# Side-chain swaps in a nanobody against a Stenotrophomonas DUF2171 protein

The target is a DUF2171 domain-containing protein from an unclassified Stenotrophomonas, and the sequence used may be one domain of it. Its site combines helical residues (Glu41, Asp42, Trp43, Tyr45, Leu46), strand residues (Met21, Ala57, Leu59, Val60, His61) and Pro63 in a loop.

Target sequence: MKYYDGQEVLLGDHVSLGGEMAGSVVAVIDTGEYSQGYLVEDWSYLSAGTLVISPDAGLVHYPVPDQDLVLIRRR

Starting nanobody: QVQLVESGGGLVQAGGSLRLSCAASGSSFIFVGMGWYRQAPGKQREVVATSTSGGSTYYADSVKGRFTISRDNDKNTVDLQMNNLKPEDTADYYCRADLYPSEHILETYWGQGTQVTVSS

Nanobody residues are numbered sequentially, without an antibody scheme. Each design is made from, and compared with, the best one so far, called the template. All structures and effects come from a prediction model, and real binding may differ.

## I105Y and L106F

In the nanobody's CDR3, Ile105 grazes target Ala57, Leu59 and Val60. Leu106 packs against target Trp43, Leu46, Leu59 and His61, and pairs its backbone with Leu59. With both made aromatic, computed binding goes down sharply. No reliable pose emerges, perhaps because the rings crowd the strand.

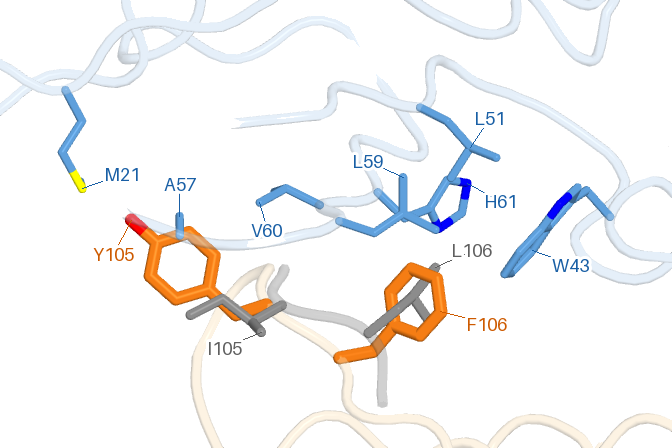
I105Y and L106F near target Trp43, Ala57 and Leu59, with old side chains gray, new ones orange and target residues blue. The close-ups each come from a single predicted structure, whose polar contacts are dashed; the text follows the consensus of the predictions, so the two can differ.

## V32P

Val32, in CDR1, rests against target Tyr45. With proline there, predicted binding is improved, and this design becomes the template. Pro32 only brushes Tyr45, so the contacts do not explain the gain, though proline may steady the loop.

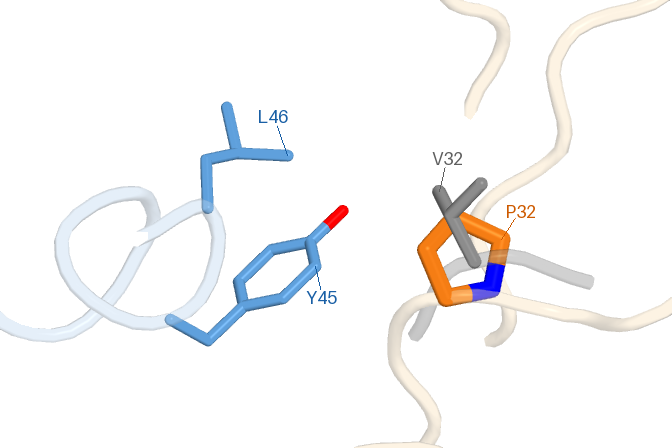
V32P beside target Tyr45 and Leu46.

## T52Q and Y100K

Thr52 in CDR2 packs against target Tyr45, while Tyr100 in CDR3 lies against target His61 and hydrogen-bonds to it. The double swap ranks far lower. Its placement is uncertain, and either the longer glutamine or the loss of the aromatic ring could be responsible.

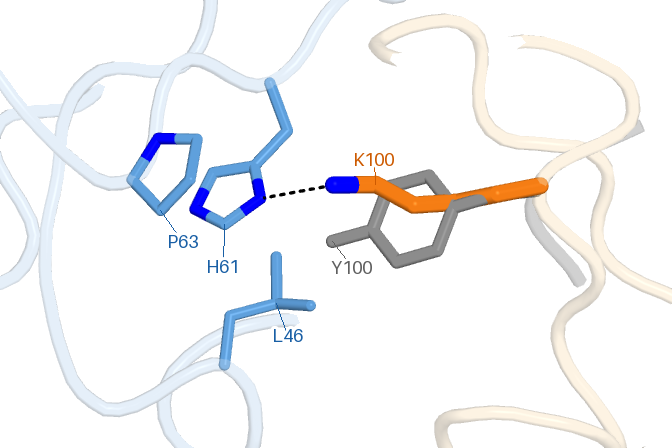
Y100K near target Leu46, His61 and Pro63.

## D98E and H104Y

Asp98 in CDR3 packs against and hydrogen-bonds to target Tyr45. His104 bonds to the target's His61 backbone and Asp66, and leans on Tyr62. The modelled interaction gets much weaker, leaving no dependable pose. Both replacements are larger and may disturb hydrogen-bond geometry, but their effects cannot be separated.

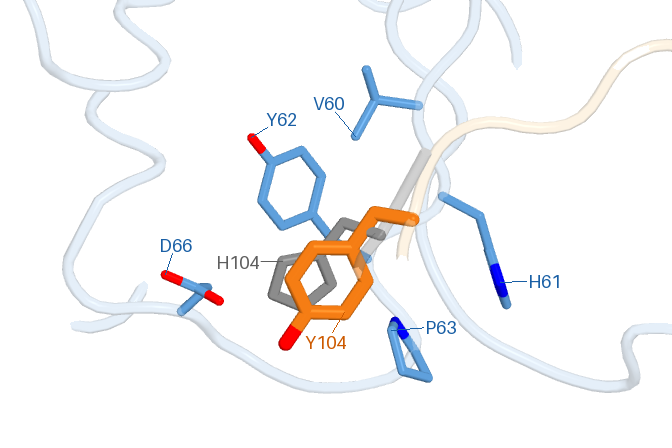
H104Y near target His61, Tyr62 and Asp66.

## L106F

Nanobody Leu106, which here touches target Trp43 and pairs with the Leu59 backbone, is swapped alone. Phenylalanine is expected to hurt greatly. The model cannot settle on a complex, which suggests that this hydrophobic spot fits a branched aliphatic side chain better than a broad ring.

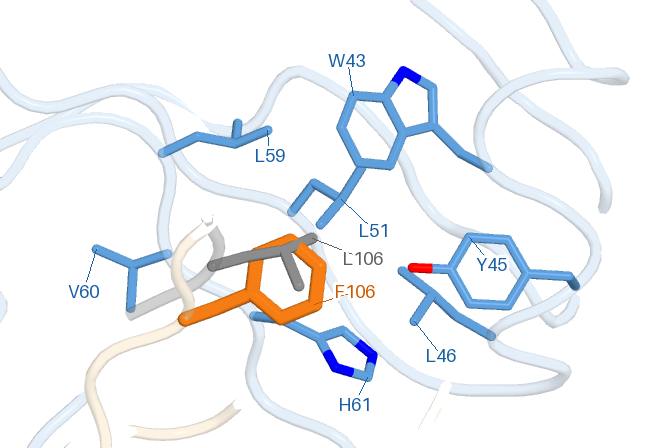
L106F among target Trp43, Leu46 and Leu59.

## I105R, L106M and T108R

These CDR3 swaps replace Leu106 and two light contacts, Ile105 with target Ala57 and Leu59, and Thr108 with target Trp43. Predicted binding is greatly reduced, and the arrangement becomes uncertain. Losing leucine's shape is a plausible cause, although the arginines may contribute.

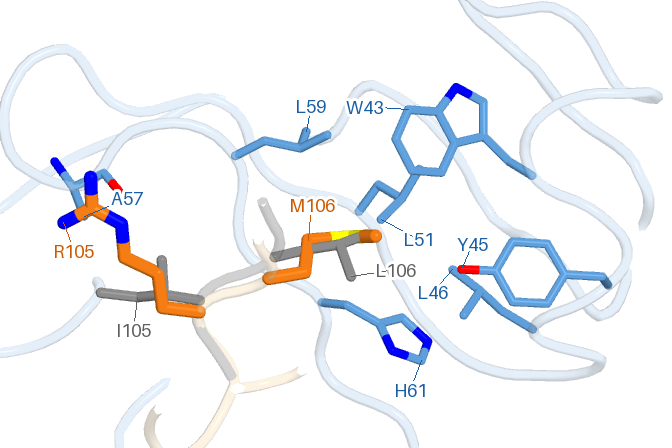
I105R and L106M near target Trp43, Ala57 and Leu59.

## G33L and I105R

Gly33 in CDR1 scarcely reaches target Tyr45, and Ile105 only skims target Ala57 and Leu59. Computed binding goes up substantially, and both swaps enter the template. Leu33 now packs against Tyr45, while Arg105 lies on Ala57 and hydrogen-bonds to its backbone. Leucine probably fills space beside the ring, and arginine has the reach to donate to a backbone carbonyl. Neither can take the credit alone.

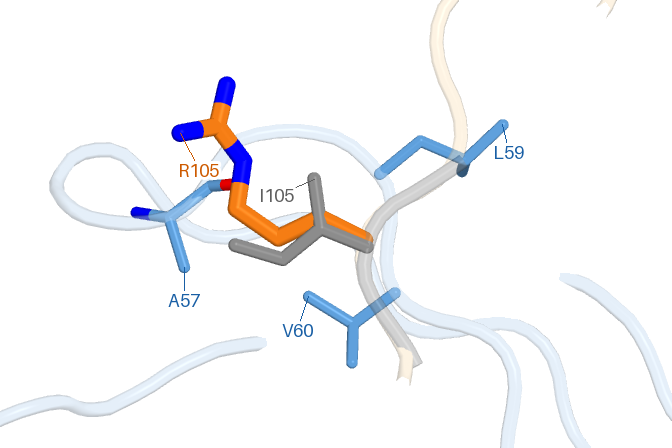
I105R beside target Ala57, Leu59 and Val60.

## P32F

Nanobody Pro32, in slight contact with target Tyr45, becomes phenylalanine. This design ranks much lower. Phe32 finds no lasting partner, and two contacts disappear elsewhere: nanobody Tyr58 with target Glu41, and nanobody His104 with target Asp66. A bulky ring may shift the nanobody in a way that compact valine and proline do not.

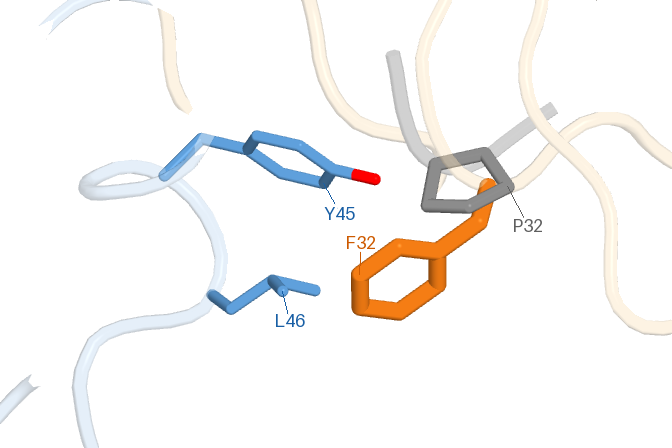
P32F near target Tyr45 and Leu46.

## D98M and T108L

Hydrophobic residues replace nanobody Asp98, the hydrogen-bond partner of target Tyr45, and Thr108, which brushes target Trp43. The modelled interaction becomes far weaker, with no trustworthy pose. Methionine cannot reproduce the carboxylate's hydrogen bond, a likely cost, though Leu108 may also matter.

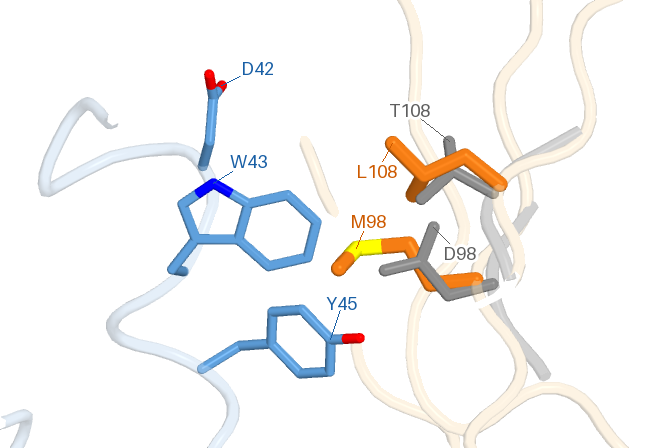
D98M and T108L laid onto the earlier design's pose, near target Asp42, Trp43 and Tyr45.

## D98M, Y100L and R105W

In CDR3, Asp98, Tyr100 and Arg105 hydrogen-bond to target Tyr45, His61 and the Ala57 backbone, respectively. Replacing all three sends computed binding steeply down. The nanobody has no well-defined placement, plausibly because several polar anchors go at once.

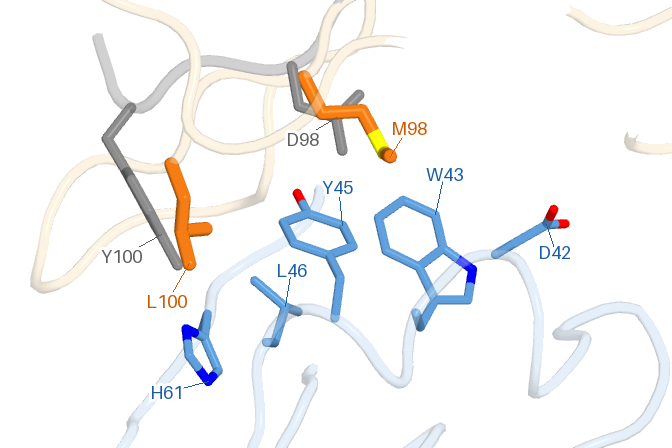
D98M and Y100L laid onto the earlier design's pose, near target Tyr45, Leu46 and His61.

## E103R

Glu103 in CDR3 has no consistent contact with the target, and the swap reverses its charge. Predicted binding is essentially unchanged, so the template stays. Arg103 finds no partner either, which probably explains why the charge matters little here.

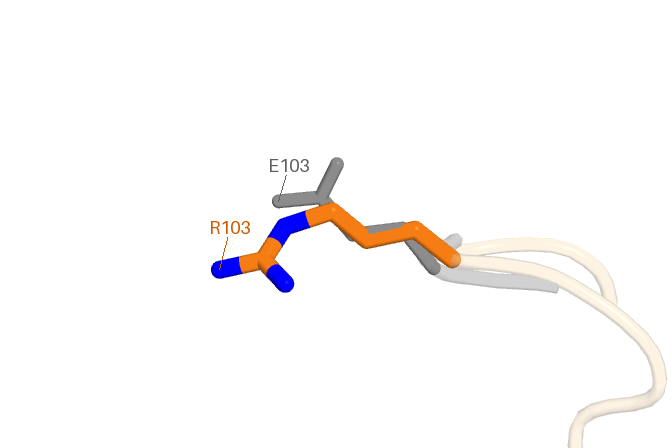
E103R, with no target residue close enough to be drawn.

## L33P, Y58F and L106F

Nanobody Leu33 packs against target Tyr45, Tyr58 in CDR2 against target Glu41, and Leu106 against target Trp43 and Leu46. Together the swaps are expected to hurt badly, and no convincing pose is found. L106F was already very costly alone, so little can be inferred about the other two.

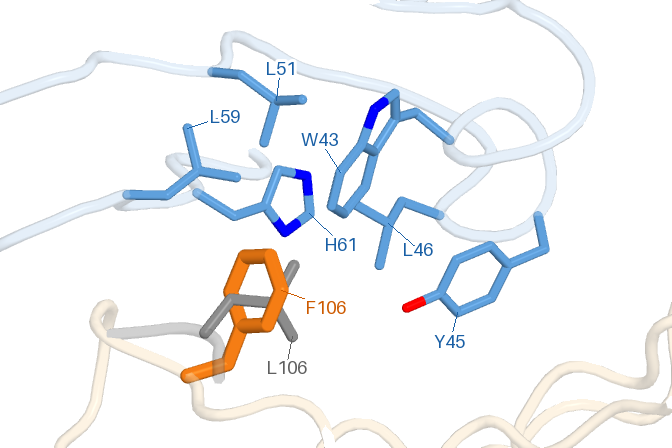
L106F near target Trp43, Leu46 and Leu59.

## P101L, E103R and H104N

In CDR3, Pro101 and Glu103 make no stable target contact, whereas His104 engages the target's His61 backbone, Tyr62 and Asp66. The modelled interaction gets stronger, and all three swaps join the template. Leu101 remains unengaged, and Arg103 just reaches target Met21 and Val60. Asn104 keeps the bonds to the His61 backbone but gives up Tyr62 and Asp66, so those two contacts appear dispensable. The gain has no clear explanation in the contacts, and E103R alone made no real difference.

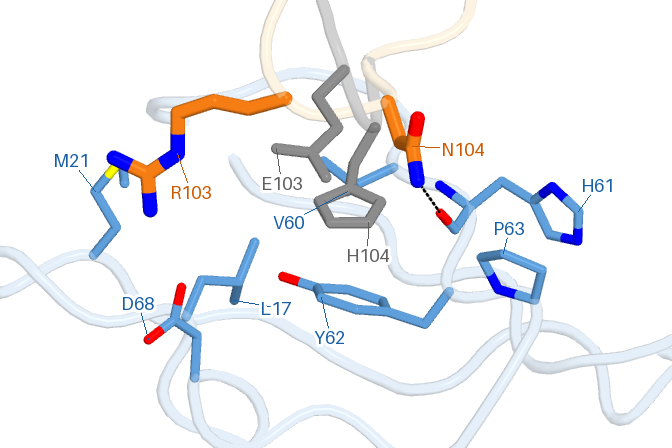
E103R and H104N near target Met21, Val60, His61 and Tyr62.

## R96N

Arg96 in CDR3 forms a salt bridge with target Asp42 and hydrogen-bonds to its backbone. With asparagine, predicted binding is severely reduced. The model no longer places the nanobody with any certainty, most likely because a short, neutral amide has neither the charge nor the reach to hold Asp42.

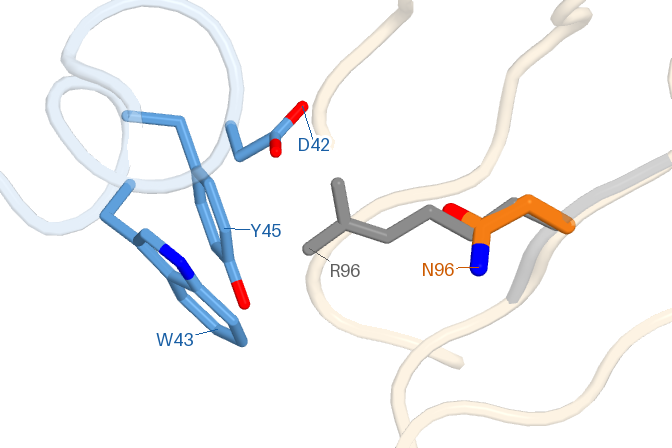
R96N laid onto the earlier design's pose, near target Asp42, Trp43 and Tyr45.

## L33M

Methionine replaces nanobody Leu33, which sits against target Tyr45. The design ranks about level with the template, which is retained. Met33 also packs on the ring, suggesting that a hydrophobic side chain of similar size serves equally well.

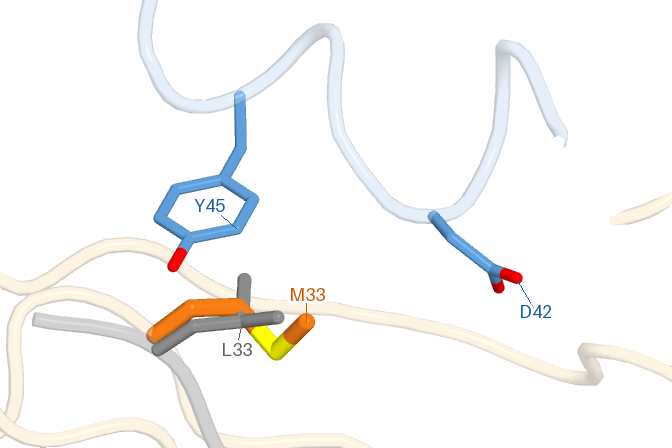
L33M beside target Asp42 and Tyr45.

## L33T

The same Leu33, against target Tyr45, now becomes threonine. Computed binding goes down, and the swap is not kept. Thr33 still touches the ring but, being shorter and more polar than leucine or methionine, probably covers it less well.

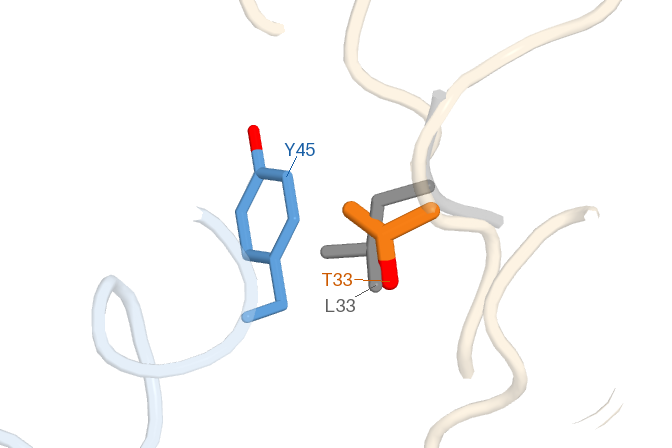
L33T beside target Tyr45.

## The final design

The best design carries V32P, G33L, P101L, E103R, H104N and I105R. It ranks far higher than the starting nanobody, and its interface is predicted with confidence.

Final nanobody: QVQLVESGGGLVQAGGSLRLSCAASGSSFIFPLMGWYRQAPGKQREVVATSTSGGSTYYADSVKGRFTISRDNDKNTVDLQMNNLKPEDTADYYCRADLYLSRNRLETYWGQGTQVTVSS

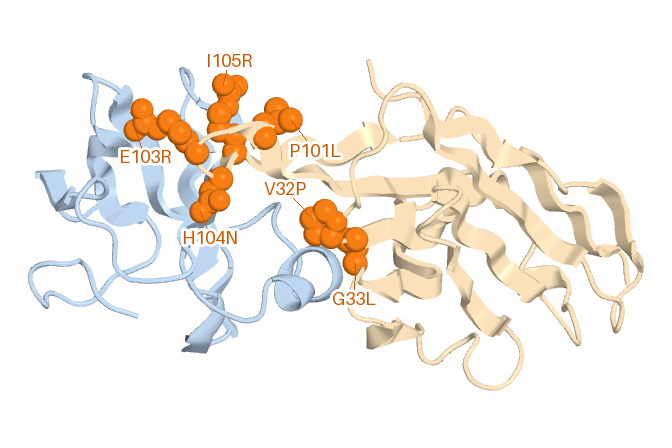
The final complex, with the target pale blue, the nanobody pale orange and side chains that differ from the start as orange spheres.

## What the target wants from a binder

On the helical side, the predictions favor a long, positive side chain at nanobody position 96 to hold target Asp42, which also hydrogen-bonds to framework Tyr37. Nanobody Val47 and Tyr58 pack against target Glu41. Target Tyr45 is surrounded by nanobody Thr52, the hydrogen-bonding Asp98 and position 33, where leucine or methionine is preferred to threonine. Neighboring position 32 does best with proline among the residues tried.

Along the strand, the predictions favor a CDR3 that pairs backbone to backbone, through Asn104 with target His61 and Leu106 with target Leu59. Leucine at 106 also packs against target Leu46 and Leu59. Nanobody Tyr100 adds a hydrogen bond to His61, and Arg105 one to the Ala57 backbone, although arginine's benefit appears only alongside Leu33.

The clearest things to avoid are phenylalanine at 32 or 106 and a short, neutral residue at 96. Every design that replaces Thr52, Asp98, Tyr100 or Thr108 also ranks far lower, but each carries other swaps, so the case for keeping those residues is less certain.